The target is the biopolymer transporter ExbD from the Bacteroidota/Chlorobiota group.

Target sequence: MESTSEMQRGVENPDIIDLITPDPTSGEVVLLIIEERPWGSDKNQLVQFDEKLNRYLAYILDGFLGRQYPQYENTPVRIQIDCVDEPTDERSLRFLEGVGMVCEQNGIGFRVRTV

Starting antibody Fv, with its heavy chain (HC) and light chain (LC) each numbered sequentially: VH: QVQLVQSGAEVKKPGSSVKVSCKASGYTFPPPIIHWVRQAPGQGLEWIGYIAILNGVTEYNQKFKDKATITADESTNTAYMELSSLRSEDTAVYYCARFFADASYWGQGTLVTVSS VL: DIQMTQSPSTLSASVGDRVTITCSASSSVYILHWYQQKPGKAPKLLIYTASKLQSGVPARFSGSGSGTEFTLTISSLQPDDFATYYCHQYDSSLWTFGQGTKVEVK

This is the structural model for those sequences.
Amino acid sequence: MESTSEMQRGVENPDIIDLITPDPTSGEVVLLIIEERPWGSDKNQLVQFDEKLNRYLAYILDGFLGRQYPQYENTPVRIQIDCVDEPTDERSLRFLEGVGMVCEQNGIGFRVRTV
Amino acid sequence: QVQLVQSGAEVKKPGSSVKVSCKASGYTFPPPIIHWVRQAPGQGLEWIGYIAILNGVTEYNQKFKDKATITADESTNTAYMELSSLRSEDTAVYYCARFFADASYWGQGTLVTVSS
Amino acid sequence: DIQMTQSPSTLSASVGDRVTITCSASSSVYILHWYQQKPGKAPKLLIYTASKLQSGVPARFSGSGSGTEFTLTISSLQPDDFATYYCHQYDSSLWTFGQGTKVEVK
């Protein structure tokens, strides 16, 4: 599938969806963003997240997800960030709060998980 | 409720510089990456560059990297663009803009006129 | 860098006409928007992600296309639609605009 190509996964690569997987507990389909850098460790991190998230939101809102995966056409969608540590700095927290609000306004779930 | 408000029109002499401001208000998310765009009289839109207000990261169109300097003041949520060594060809309306998801926000534009 | 070419550069039309504007990219683009601009005003977003109508935009506007070829259609031109239209792509934080299409009274 698109997210399993030879392309490198991660926030630095906005051209792919890192992973698409169903969550049987919630009934959502999860579009996963992988961040292996600690929060605040890279000056470009939030700019890269902005582009990555714009690509994810465009993929959902233009209906491309449902066309590529018809089984998810009427399935609720969640964007999830899997990261290596908890965001504690003000800049990252403000950014993530804003993303959550945009997702909510568009009927899209949003979660940040430390793995 | 989101607004980008720019500083007023400027008339400048060749060889001088100008600094245009763009204050973002009503933003609750994500904090803005502000783009600058110019439009010369009767011409189309040209992208100049951007700044991420939170951390000062910039990127420039190569055409403008020796002409424009983009900065920000996070405490006032304001982006700035300074144009140096002004020439008559720099006469244009300069816009700041932000796009995220399904939303586009543009400042009202700042006319910079360069004349003797 | 991606080059965006709009066609036509100028279009003369009458109220009620079907208007079609095209935008061609030199390489594949994923995020393509259409803007309307009237003299002395900032651009106004009409269509985002190639085909999605922005809130408050009349249904006579529609967008289509993917990859390198995109189309903005106005099904029945109204007096308020005489303006200049721009396509806009967003890729790797670089913004590129088409050169614009002016729709004017015939």

All structures and outcomes here come from computer prediction, and none is a laboratory measurement.

## Design 1

What does HC T28K/P30K/F100Y do to the starting antibody? It is predicted to diminish binding sharply. In the parent sequence, HC T28 has no steady contact, HC P30 rests on target F95 and V99, and HC F100, in CDR-H3, nestles among target D50, L53, N54, L57 and V102. Adding charge and a hydroxyl near these hydrophobic surfaces may be costly, but the variant has no reliable pose to show which substitution matters.

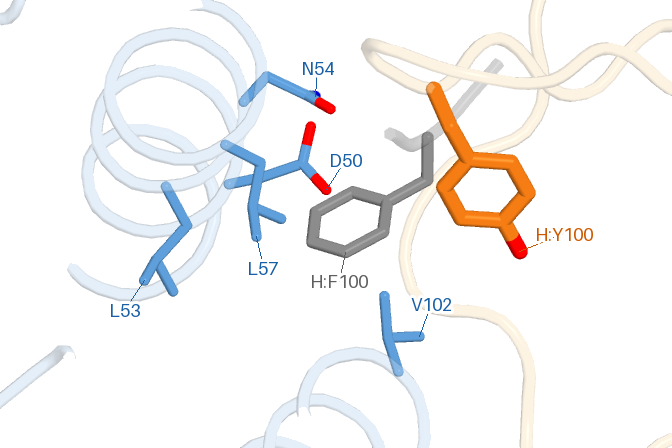
HC F100Y is overlaid on the parent's pose, with the old side chain gray, the new one orange and target D50, L53, N54, L57 and V102 blue. Only one of the repeated predictions is pictured each time, with dashes for its possible hydrogen bonds; the text goes by what most predictions agree on, which may be fewer bonds.

## Design 2

How does HC Y50V fare alongside LC T49K? The pair is predicted to diminish binding greatly. HC Y50 in CDR-H2 originally lies against target V47, and LC T49 in CDR-L2 against target A58. Valine may not reach as far as the ring, and lysine brings a charge to a nonpolar contact. Both explanations are tentative, since the variant cannot be placed with confidence.

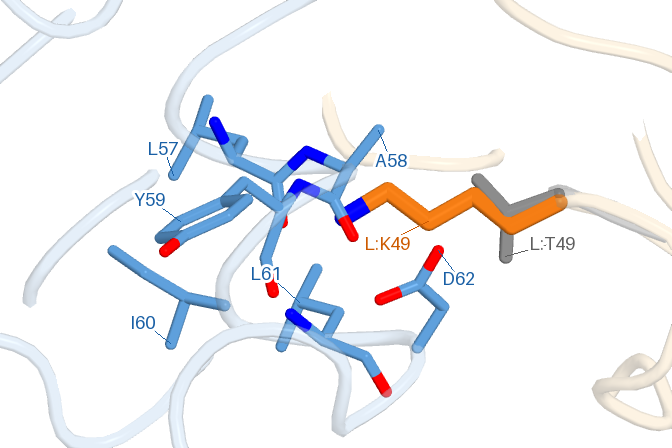
LC T49K is overlaid on the parent's pose beside target L57 through D62.

## Design 3

What follows from HC F29W/N55L with LC T49V? This design is predicted to diminish binding. In the parent, HC F29 sits on target G98, HC N55 hydrogen-bonds to the backbone of target K43, and LC T49 meets target A58. A leucine side chain cannot make that bond, and tryptophan may crowd the helix, though the new pose is too uncertain to confirm either cause.

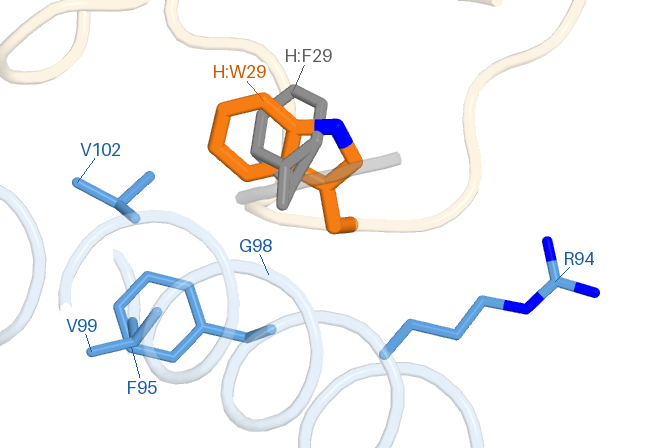
HC F29W is shown with target R94, F95, G98, V99 and V102.

## Design 4

Does HC T28N/Y50R help or hurt? It is predicted to diminish binding severely, so the starting antibody remains the parent sequence. HC T28 has no stable contact to lose, whereas HC Y50 covers target V47. No dependable pose emerges, but this second setback involving HC Y50 suggests that an aromatic ring suits that spot better than valine or arginine.

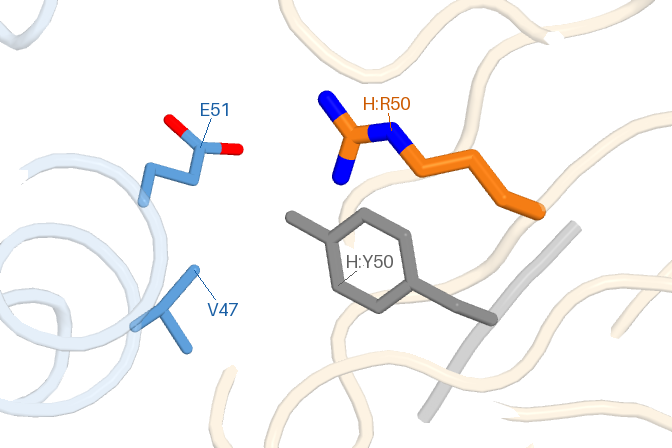
HC Y50R appears near target V47 and E51.

## Design 5

What is the effect of HC T28P/P32F/L54W? Together these substitutions are predicted to boost binding, and the design becomes the parent sequence. HC W54 keeps leucine's packing and backbone hydrogen bond with target R91 and also reaches target L46. In CDR-H1, HC P28 and HC F32 graze target R94 from positions that had no steady contact.

Elsewhere, HC P30 settles against target R94 and HC D102 bonds to target N106, while HC E74 loses its salt bridge to target R94 and LC Y30 leaves target Y59. Broader hydrophobic coverage may explain the gain, but no single substitution can take the credit.

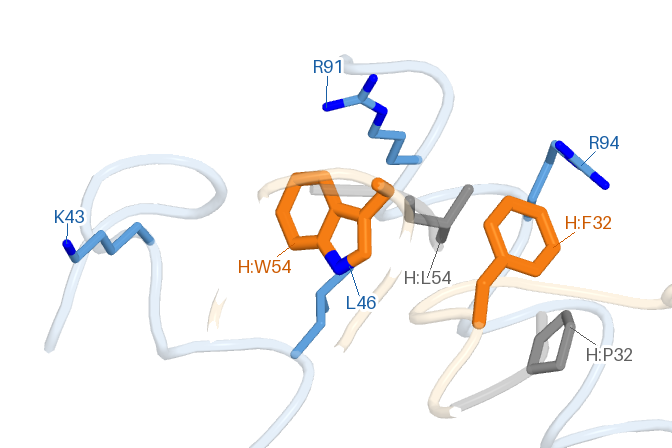
HC P32F/L54W is drawn with target K43, L46, R91 and R94.

## Design 6

What does HC N55S do on its own? It is predicted to boost binding strongly and is carried forward. Serine keeps asparagine's hydrogen bond to the backbone of target K43 and now packs against that residue too. HC F32 gains contact with target L46, D50 and F95, although HC F29 leaves target V102 and HC P30 eases off target R94. The shorter polar side chain probably lets CDR-H2 and neighboring CDR-H1 seat more snugly.

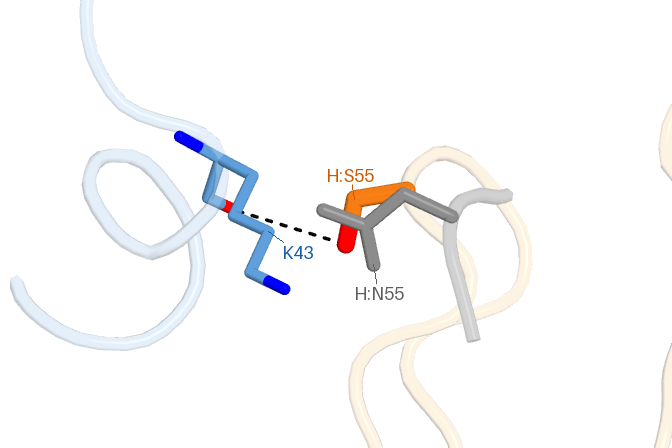
HC N55S is shown next to target K43.

## Design 7

How does the new parent respond to HC I33E/F100Y? The change is predicted to diminish binding markedly. HC I33 lies against target V47 and D50, and glutamate replaces that packing with a negative charge close to D50, where repulsion is likely. HC Y100 keeps most of phenylalanine's contacts but loses target L53, hinting that the hydroxyl fits poorly. HC S55 also lets go of target K43.

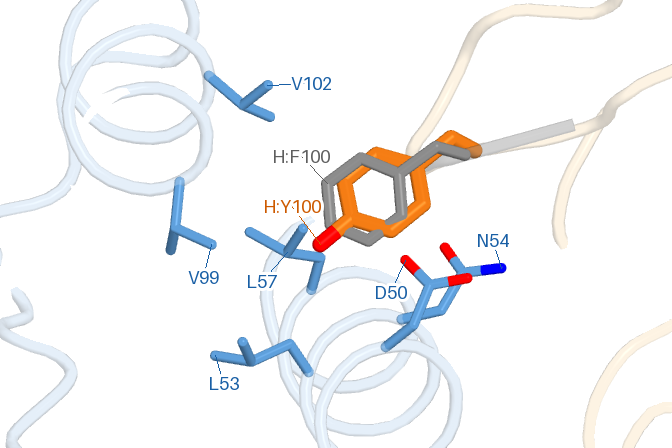
HC F100Y sits among target D50, L53, N54, L57, V99 and V102.

## Design 8

What comes of HC Y27F/R98L/D102N? The combination is predicted to diminish binding. HC F27 lacks tyrosine's contact with target M101, and HC L98 gives up arginine's salt bridge to target D50. HC N102 hydrogen-bonds to target N106, which the parent's aspartate only brushes. The losses appear to outweigh that gain, with the salt bridge a plausible main cost.

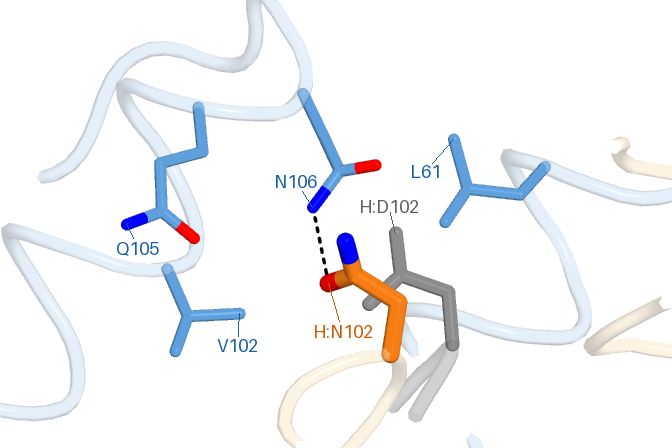
HC D102N is pictured with target L61, V102, Q105 and N106.

## Design 9

Where does HC P28T/P30A with LC Y90F lead? It is predicted to diminish binding. Restoring threonine at HC position 28 loosens the packing on target M101, while HC A30, like the proline before it, makes only glancing contact. In CDR-L3, removing the hydroxyl of LC Y90 erases hydrogen bonds to target D50 and N54. HC F32 also loses its packing, and new LC contacts around target A58 and Y59 apparently do not compensate.

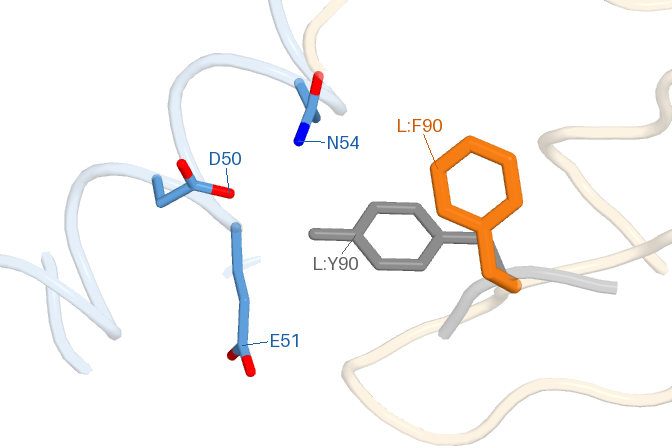
LC Y90F appears with target D50, E51 and N54.

## Design 10

What happens when HC F100H is paired with LC S51Q? These substitutions are predicted to diminish binding steeply, leaving design 6 as the parent sequence. LC S51 only skims target D62, whereas HC F100 fills the site lined by target L53, L57 and V102. Smaller, more polar histidine probably suits that site poorly, but without a trustworthy pose this remains an inference.

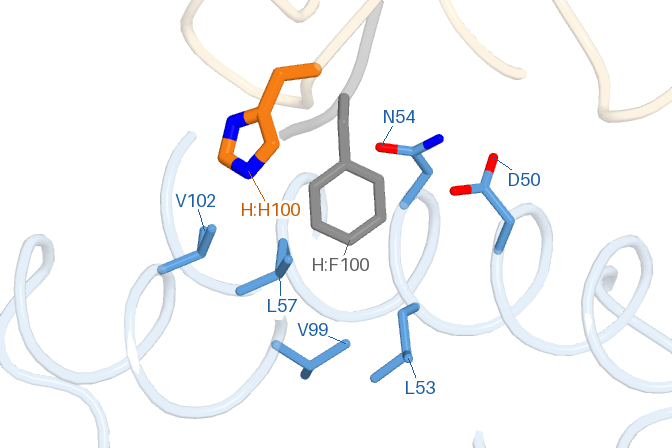
HC F100H is overlaid on the parent's pose among target D50, L53, N54, L57, V99 and V102.

## Design 11

Does HC F29A/D102S help or hurt? It is predicted to boost binding, and both substitutions enter the parent sequence. HC A29 gives up the ring's contact with target G98 and just brushes target R94. Where HC D102 only grazes target L61 and N106, serine hydrogen-bonds to target Q105 and N106.

LC Y48 also gains a bond to target N106, and the backbone bond to target N54 passes from HC A101 to HC F99. A small, neutral hydroxyl plausibly suits the target's amide side chains, although the alanine may contribute too.

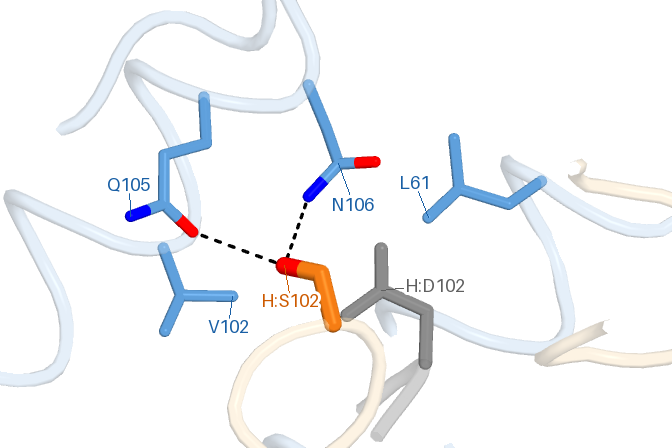
HC D102S is shown with target L61, V102, Q105 and N106.

## Design 12

What difference does LC S51T make? It is predicted to leave binding essentially unchanged and is not kept. Serine lightly touches target L61 and D62, while threonine hydrogen-bonds to the backbone of L61. Meanwhile, HC P30 loses its packing on target R94. The effects may cancel, or the new bond may be worth little more than one to water.

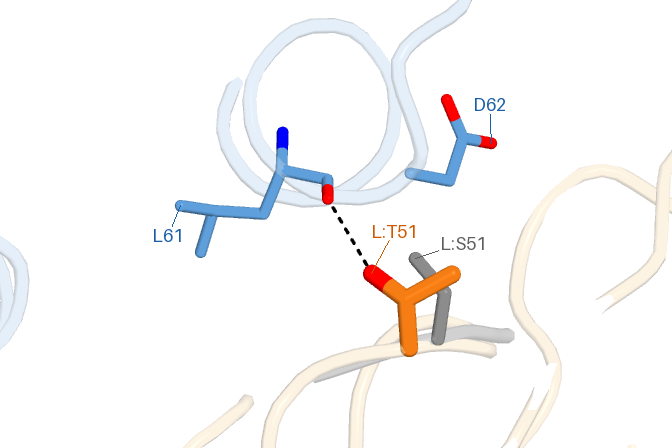
LC S51T is drawn beside target L61 and D62.

## Design 13

How does HC R98L/A103E with LC Y30L compare with the parent? It is predicted to diminish binding by a wide margin. Leucine again removes the salt bridge from HC R98 to target D50. HC E103 trades alanine's faint contact with target V102 for one with target Q105, bringing a charge with no evident partner. LC L30 keeps tyrosine's contact with target R55 and adds target A58.

HC P28, F32 and W54 each lose some packing as HC P30 and P31 gain some. The missing salt bridge, shared with design 8, is a likely contributor.

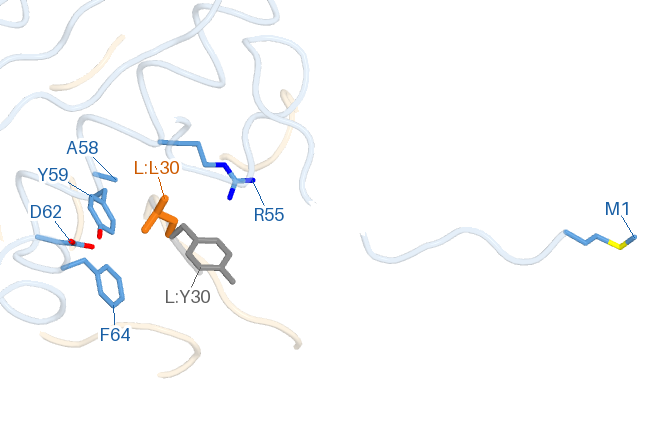
LC Y30L is pictured with target residues including R55, A58, Y59 and D62.

## Design 14

What results from HC S102F with LC S92A? The pair is predicted to diminish binding sharply. HC F102 leans on target L61 but forfeits serine's hydrogen bonds to target Q105 and N106, and LC Y48 loses its bond to N106 as well. LC A92 turns serine's slight contact with target E51 into a backbone hydrogen bond. Breaking the polar network around target N106 seems to cost more than the new contacts return.

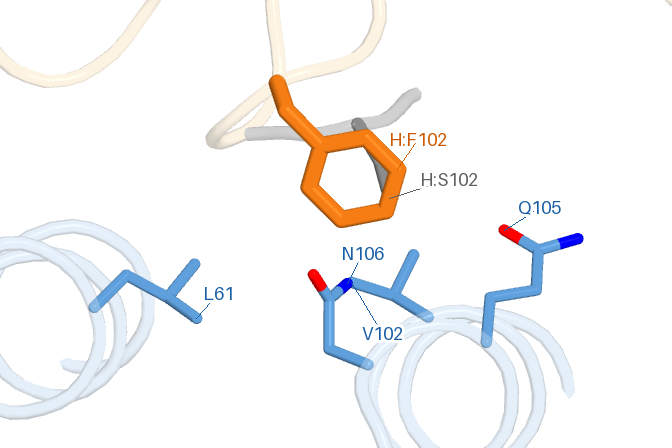
HC S102F appears with target L61, V102, Q105 and N106.

## Design 15

What does HC W54Y do together with LC W95S? This design is predicted to diminish binding, so the parent sequence stands. HC Y54 retains tryptophan's contacts with target R91 and R94 but no longer reaches target L46. LC S95 loses a light touch on target N54. HC A101 gains contacts, while HC F100 slips off target D50 and L53. Either tryptophan could matter, through direct packing or by supporting nearby loops.

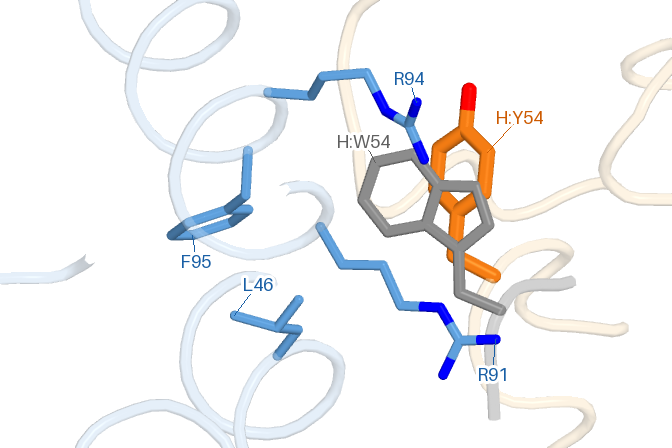
HC W54Y is shown with target L46, R91, R94 and F95.

## What this target wants

The best overall is design 11, which carries HC T28P/F29A/P32F/L54W/N55S/D102S and an unchanged LC. Relative to the start, these substitutions are predicted to boost binding greatly, and the interface is modelled with confidence.

Final sequence: VH: QVQLVQSGAEVKKPGSSVKVSCKASGYPAPPFIIHWVRQAPGQGLEWIGYIAIWSGVTEYNQKFKDKATITADESTNTAYMELSSLRSEDTAVYYCARFFASASYWGQGTLVTVSS VL: DIQMTQSPSTLSASVGDRVTITCSASSSVYILHWYQQKPGKAPKLLIYTASKLQSGVPARFSGSGSGTEFTLTISSLQPDDFATYYCHQYDSSLWTFGQGTKVEVK

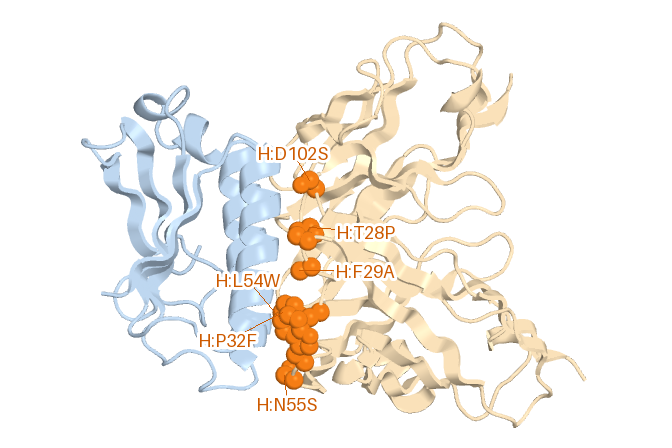
The whole final complex shows the target in pale blue, the binder in pale orange and the side chains that differ from the start as orange spheres.

The predictions favor hydrophobic packing against the target's helices. HC F100 occupies the site formed by target L53, L57 and V102, while HC I33 and Y50 cover target V47. Large aromatics at HC positions 32 and 54 span target L46, R91, R94 and F95, and HC P28 rests on target E97 and M101.

Around that core, they favor well-matched polar groups. Serine at HC position 55, against target K43, is the only gain traced to a single substitution. Combined substitutions also support serine at HC position 102 for target Q105 and N106, arginine at HC position 98 for target D50, and tyrosine at LC position 90, which bonds to target E51 in the final model.

The predictions disfavor designs with a negative charge beside target D50, a more polar ring at HC position 100, a bulky hydrophobe at HC position 102, or the loss of HC R98 or Y50, though each was tested alongside other changes. An added contact alone does not ensure better predicted binding, so weigh it against what the rest of the interface gives up.